Engineer: The surface this nanobody covers is a helical patch and a neighbouring loop on a CBS domain-containing protein from Myxococcia.

Target sequence: MGEVKVRDIMSTTLVTLDRVESVDLAEKAMTYGRIRHLPVVEGERLVGLVTHRDILRAQVSSLVALSPEERTEIKTSVPVREIMRREVRTVTPDTPVLEAARVLKENKYGCLPVVEGDKLVGIITEADFIDLVINALEREQA

Starting nanobody: DVQLQASGGGSVQAGGSLRLSCVASQNVSTFLIVGWYRQVPGSQRERVALIAGDDTEYAGSVEGRFTISRDNAKNSIYLQMNNLKPEDSAVYYCRALLRTFYWGQGTQVTVSS

Co-folded model of the target and the binder:
């Protein structure tokens, strides 16, 4: 059996938003799509990352100072590029899973976007590594 | 792969009505988010209407005149546009969250004075 690569465990059905799209839409996508990590793109190029925590943190700060009506206006008018994390660690599909695991351990966002050049092609999360471990241990029990 | 096919555009006099339709190319169980956007050349796409969960939202410029709906059994999203104005002229695009976000191809709406 060959070495396990990021491509072998990554998710390729991605929910992304363009950097100009609203925080409101990002929140809805995360809520109704059950998505915790939202890559932000310009075309196919990865330019940032928004997590559910980032949305909540921004809302809490705004709520202290604002009325409900003002909060709604802000969410619909503020693009995700204003709240996204711009410095994002990435890996490639050919990255060995062990190397990716070490990178993820240092990355506090709980996920790694997978790129070929600048093009976003997948995402890998802590859950993907947990599934890998569960599957390996279950095979040993048989 | 899923494709969204938008149709129903055309030319109409001010005060008229049009109904846009958007059909998914593959059988899908449920649209999680549905929306209609419009674009005038040289501008960014503008959200016109959205359904997410139990919430329906409209741009202020179309509220009371446009109605978004969905029919999951027909894999379809609709936009009923009443009392059309010249400023409603644009290319209209449907959008949906299924497994991921999909855009439909645009359909032109032209409203004459």
């Amino acid at each position: 059996m060959g070495e396990v690569k990021v491509r072998d465990i990554m998710s390729t059905t991605l929910v992304t938003l363009d950097r100009v799209e609203s925080v409101d839409l990002a929140e809805k996508a995360m809520t109704y799509g059950r998505i915790r990590h939202l890559p932000v793109v310009e075309g196919e190029r990865l330019v940032g990352l928004v997590t559910h925590r980032d949305i909540l943190r921004a809302q809490v700060s705004s709520l202290v100072a604002l009325s409900p009506e003002e909060r709604t206006e802000i969410k619909t008018s503020v693009p995700v590029r204003e709240i996204m994390r711009r410095e994002v660690r990435t890996v490639t599909p050919d990255t060995p899973v062990l190397e990716a695991a070490r990178v993820l351990k240092e990355n506090k966002y709980g996920c790694l976007p997978v790129v070929e050049g600048d093009k976003l092609v997948g995402i890998i999360t802590e859950a993907d590594f947990i599934d890998l471990v569960i599957n390996a241990l279950e095979r040993e029990q048989a | 792969d899923v494709q969204l096919q938008a149709s129903g555009g055309g030319s109409v006099q001010a005060g008229g009505s049009l109904r846009l339709s958007c059909v998914a190319s593959q059988n899908v169980s449920t649209f999680l988010i549905v929306g209609w956007y419009r674009q005038v050349p040289g501008s960014q796409r503008e959200r016109v209407a959205l359904i997410a969960g139990d919430d329906t939202e409209y741009a202020g410029s179309v509220e009371g005149r446009f109605t978004i709906s969905r029919d999951n059994a027909k894999n379809s999203i609709y936009l009923q546009m009443n009392n059309l104005k010249p400023e409603d002229s644009a290319v209209y695009y449907c959008r949906a969250l299924l497994r991921t976000f999909y855009w439909g191809q645009g359909t032109q709406v032209t409203v004459s004075s």

Analyst: The target offers hydrophobic Val15, Leu17, Leu25, Ala29 and Tyr32 beside charged Glu21, Asp24 and Lys28. Numbering is sequential along each chain, not by antibody convention. All structures and outcomes here are computed, not measured.

Engineer: Call the best design so far the template. Would Gly53Phe bind better or worse?

Analyst: Far worse, by prediction. Gly53 in CDR2 grazes target Tyr32, and the mutant finds no reliable pose. There may be no room for a ring.

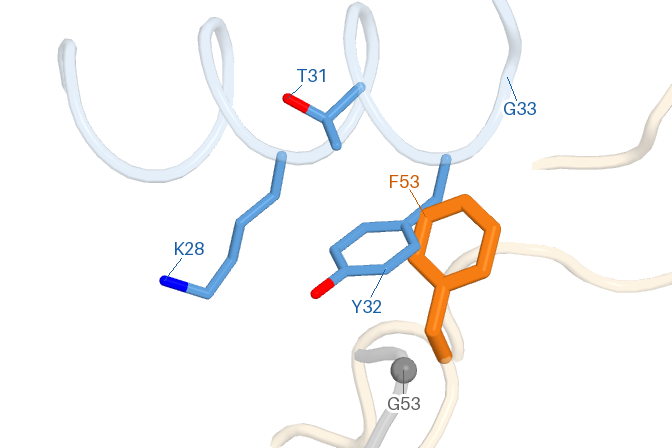
Gly53Phe overlaid on the template pose near target Lys28 and Tyr32, with the old residue gray, the new orange and the target blue. The close-ups each come from a single predicted structure, whose polar contacts are dashed; a bond that most other predictions lack is treated as absent in the text.

Engineer: Should I worry about Thr100Trp?

Analyst: Yes, binding is predicted to worsen greatly. Thr100 in CDR3 rests against target Thr13 and hydrogen-bonds to the target's Leu14 backbone. Tryptophan yields no convincing pose, perhaps because this loop suits a small hydroxyl side chain.

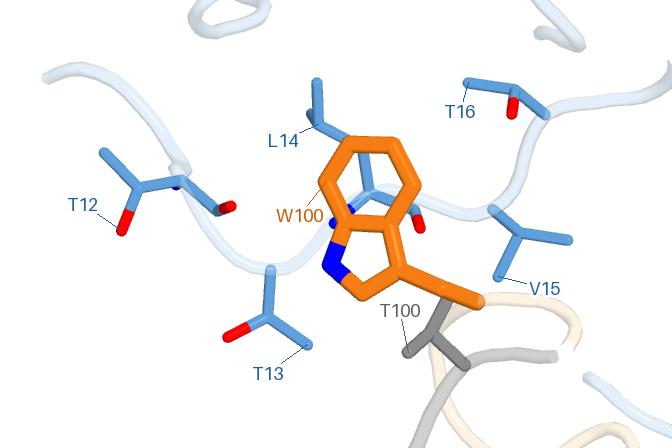
Thr100Trp overlaid on the template pose beside target Thr13 and Leu14.

Engineer: Does Phe101Tyr improve, impair or maintain binding?

Analyst: It likely impairs it severely. Phe101 in CDR3 nestles among target Val15, Leu17, Leu25 and Ala29. The mutant cannot be placed confidently; burying a hydroxyl there is presumably costly.

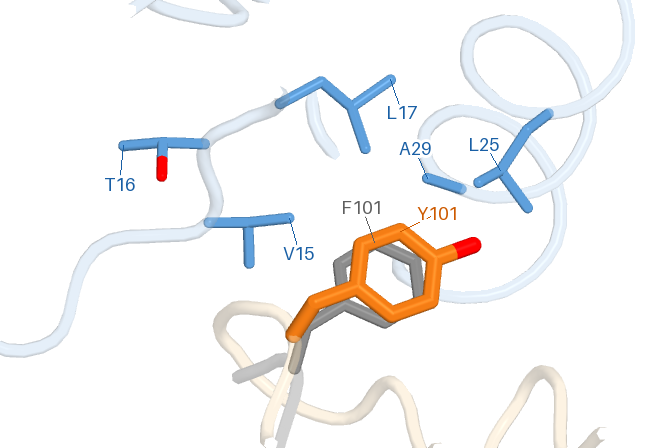
Phe101Tyr overlaid on the template pose among target Val15, Leu17, Leu25 and Ala29.

Engineer: Briefly: Gly53Leu + Arg99Asn and binding?

Analyst: A large predicted loss. Leu53 now leans on target Tyr32, while Asn99 in CDR3 keeps arginine's faint contact with target Val15 but not Thr13. These contacts don't explain the drop.

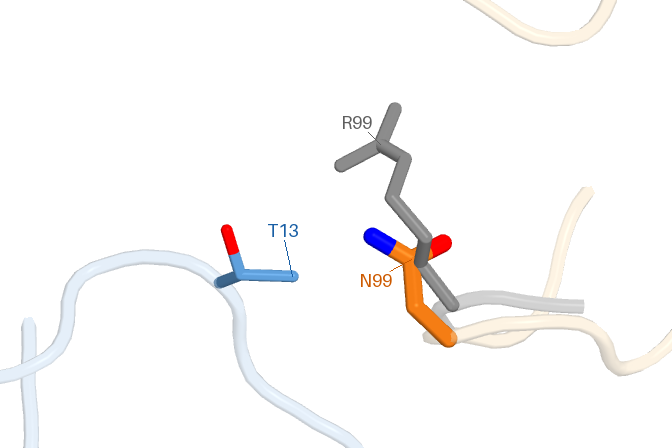
Arg99Asn beside target Thr13.

Engineer: Would Arg95Leu + Arg99Asn bind better or worse than the template?

Analyst: Better, as modelled, so it becomes the template. In CDR3, position 95 trades a salt bridge with target Glu21 for hydrophobic packing against target Leu25, and Asn99 hydrogen-bonds backbone to backbone with target Thr16.

The pose shifts. Binder Leu97 reaches target Ala29, while binder Thr100 and Trp103 hydrogen-bond to the target's Thr16 backbone and Glu21, respectively. Target Asp24 loses its salt bridge with binder Arg47 but escapes the like charge of binder Glu57. CDR3 may simply sit better, though neither mutation can take sole credit.

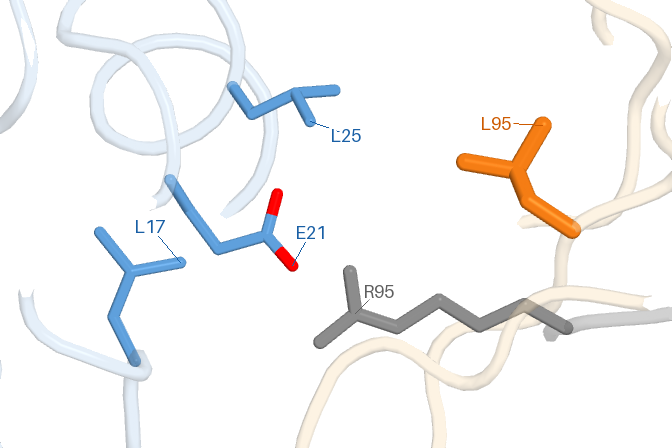
Arg95Leu near target Leu17, Glu21 and Leu25.

Engineer: Should I worry about Leu32Phe + Leu95Val?

Analyst: Yes, predicted binding falls sharply, with no dependable pose. In the template, Leu32 of CDR1 skims target Gly33 and binder Leu95 meets target Leu25. The ring could crowd, or valine could fall short.

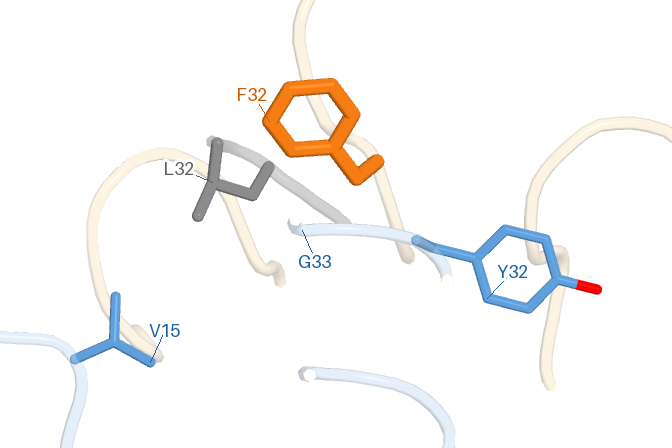
Leu32Phe near target Val15, Tyr32 and Gly33.

Engineer: Estimate whether Ile33Val + Thr100Ile improves, impairs or maintains binding.

Analyst: It likely impairs it heavily, and no clear pose emerges. Valine shortens a CDR1 side chain lying against target Lys28, while isoleucine removes the hydroxyl at a position hydrogen-bonded to the target's Thr16 backbone. Either could matter.

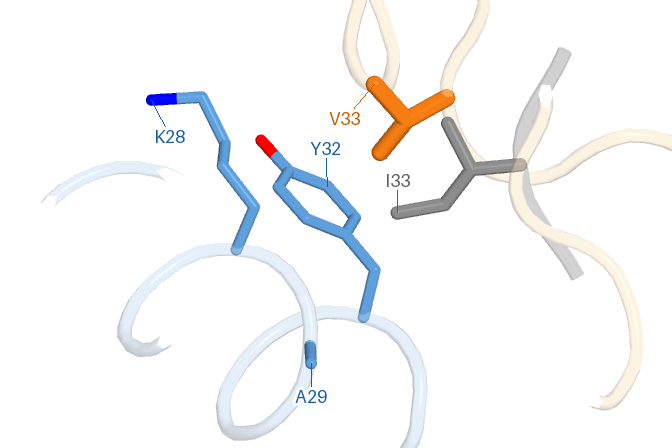
Ile33Val near target Lys28, Ala29 and Tyr32.

Engineer: Briefly: Leu98Ala + Asn99Arg?

Analyst: Little predicted effect, so the template stays. Binder position 98 brushes target Val15 either way. Arg99 keeps the hydrogen bond to target Thr16, plausibly because it uses only backbone atoms.

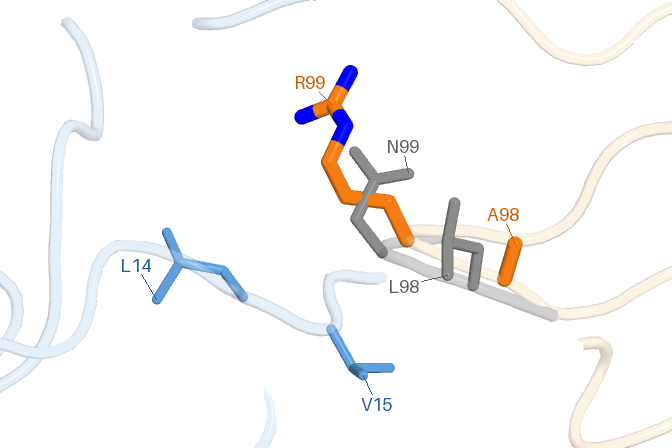
Leu98Ala + Asn99Arg beside target Leu14 and Val15.

Engineer: Would Asp55Arg + Leu98Tyr bind better or worse?

Analyst: Better, the prediction says, and both carry forward. Before and after, position 55 in CDR2 only grazes target Tyr32, and position 98 in CDR3 only grazes target Val15. The contacts leave this gain unexplained.

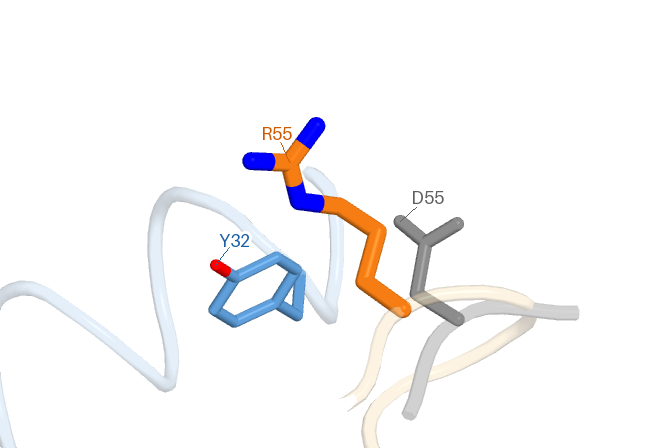
Asp55Arg beside target Tyr32.

Engineer: Should I worry about Leu32Ile?

Analyst: No, it is expected to enhance binding, and it joins the template. Where leucine hardly reaches target Gly33, isoleucine sits against both that glycine and target Tyr32. Branching nearer the backbone seems to fit this part of the helix.

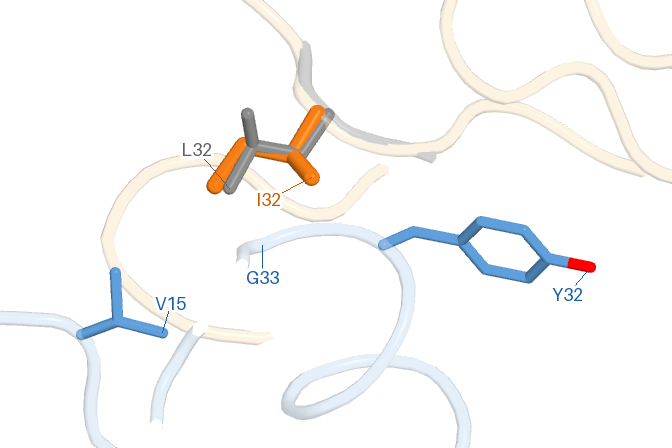
Leu32Ile near target Val15, Tyr32 and Gly33.

Engineer: Does Leu95Ile + Phe101Leu improve, impair or maintain binding?

Analyst: It likely maintains it, and neither is kept. Position 95 loses its now marginal contact with target Leu25. Leu101 meets target Glu21 and Leu25, whereas phenylalanine covers Leu17, Leu25 and Ala29.

Changes elsewhere may balance out. For example, binder Ile32 gains target Val15 and binder Arg47 regains its salt bridge with target Asp24, while binder Tyr37 loses a hydrogen bond to that aspartate.

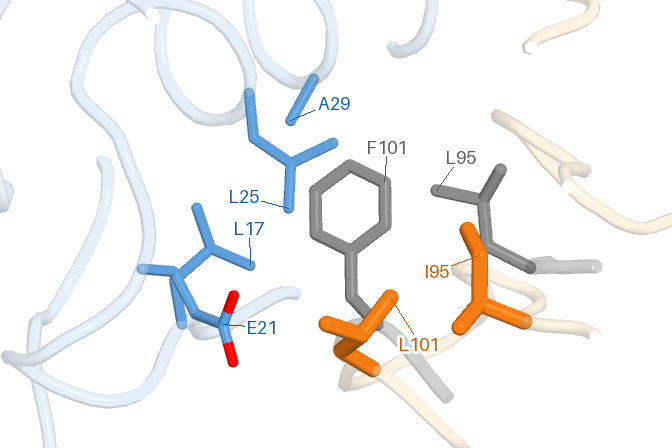
Leu95Ile + Phe101Leu among target Leu17, Glu21, Leu25 and Ala29.

Engineer: In short: Leu50Glu + Asn99Ile?

Analyst: Much weaker computed binding. Glu50 in CDR2 keeps leucine's packing against target Lys28 and adds a salt bridge, but lies near target Asp24, which may repel it. Ile99 meets target Thr13 instead of bonding to Thr16. The pose shifts, breaking hydrogen bonds from binder Tyr37 and Glu57 to target Asp24 and Tyr32, respectively. Either mutation could be responsible.

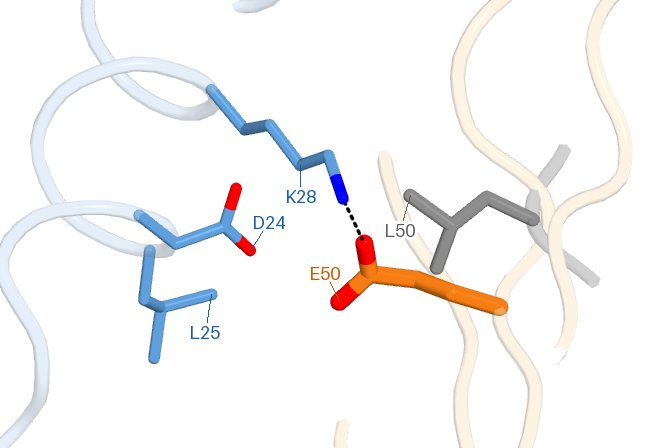
Leu50Glu near target Asp24, Leu25 and Lys28.

Engineer: Would Ile32Trp + Arg55Lys bind better or worse?

Analyst: Far worse, as modelled. Trp32 still contacts target Tyr32 and Gly33, and position 55 stays peripheral. But the binder moves, losing those same Tyr37 and Glu57 hydrogen bonds and its Gln44 contact with target Ser77. Tryptophan's bulk may force the shift.

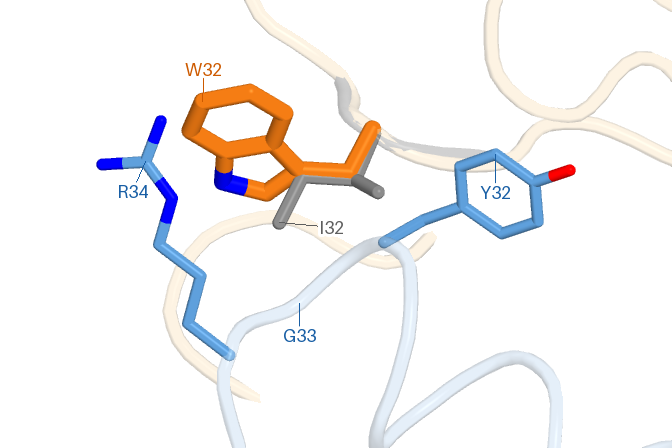
Ile32Trp near target Tyr32, Gly33 and Arg34, with the template overlaid on the new pose.

Engineer: Is Arg55Asp cause for worry?

Analyst: No, predicted binding is about the same, and the template keeps arginine. Aspartate rests against target Tyr32, which arginine only skims. This neutral reversal suggests Leu98Tyr supplies the gain in the earlier pair.

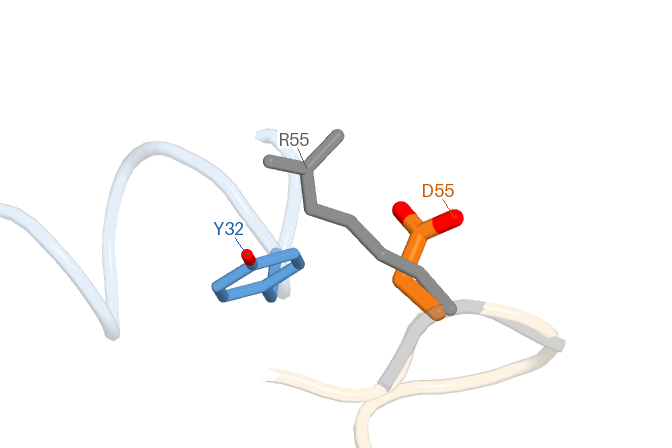
Arg55Asp beside target Tyr32.

Engineer: Estimate whether Ile33Pro + Tyr98Asp improves, impairs or maintains binding.

Analyst: It likely impairs it greatly. The binder lands elsewhere: position 33 leaves target Lys28 and Tyr32 for Phe129, Ile130 and Val133, and position 98 grazes target Lys105 instead of Val15. Proline may distort CDR1, or the new charge may be unwelcome near the hydrophobic patch.

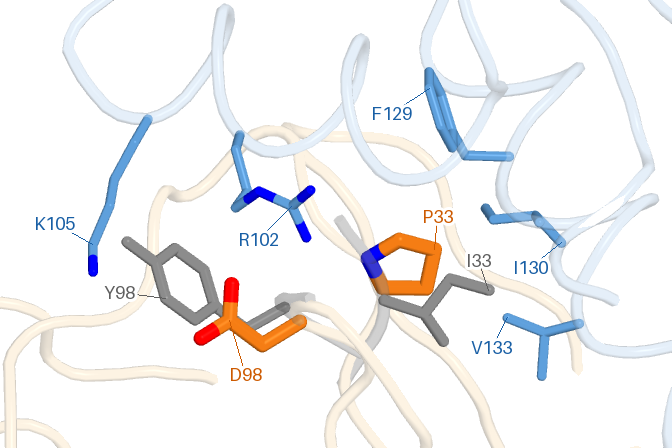
Ile33Pro + Tyr98Asp near target Lys105, Phe129, Ile130 and Val133, with the template overlaid on the new pose.

Engineer: Briefly: Arg55Lys and binding?

Analyst: Essentially no predicted effect, so the template stands. Lysine lacks even arginine's faint contact with target Tyr32. That tolerance points to Ile32Trp as the problem when the two are paired.

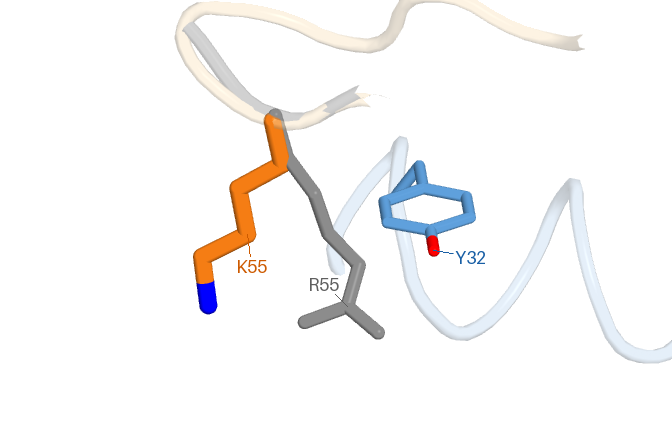
Arg55Lys beside target Tyr32.

Engineer: Which design is best overall?

Analyst: Leu32Ile + Asp55Arg + Arg95Leu + Leu98Tyr + Arg99Asn, predicted to bind far better than the start, with a confidently modelled interface.

Its sequence: DVQLQASGGGSVQAGGSLRLSCVASQNVSTFIIVGWYRQVPGSQRERVALIAGDRTEYAGSVEGRFTISRDNAKNSIYLQMNNLKPEDSAVYYCLALYNTFYWGQGTQVTVSS

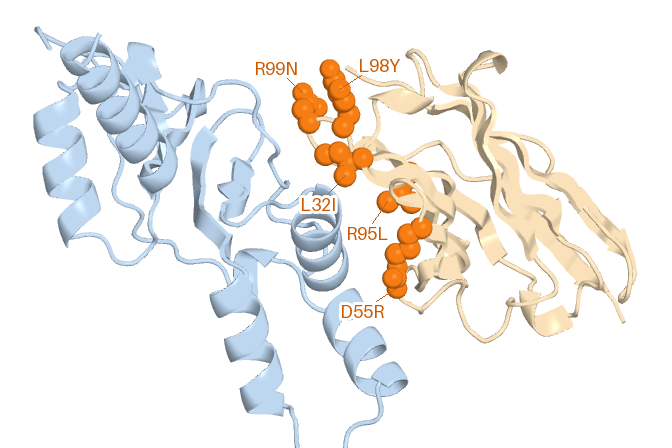
The final complex, with the target pale blue, the binder pale orange and the mutated side chains as orange spheres.

Engineer: What does this target want from a binder?

Analyst: The predictions favor hydrophobic cover for target Leu17, Leu25 and Ala29, supplied by binder Phe101, Leu97, Tyr37 and Trp103. Leucine at binder position 101 is tolerated alongside Ile95. Around target Lys28, Tyr32 and Gly33, they favor aliphatic side chains: binder Ile32, Ile33, Leu50 and Ala52.

Polar contacts frame that core. The binder's position 99 backbone and Thr100 pair with the target's Thr16 backbone, binder Tyr37 with target Asp24, binder Trp103 with target Glu21, and binder Glu57 with target Lys28 and Tyr32. Binder Leu95 and Tyr98 look worth keeping, though each arrives in a pair, while position 55 accepts either charge.

In the binder, the predictions disfavor bulk at 53 and 100, a hydroxyl on the ring at 101, and probably aromatics at 32. Pro33 and Glu50 are suspect too, on the evidence of paired mutations only.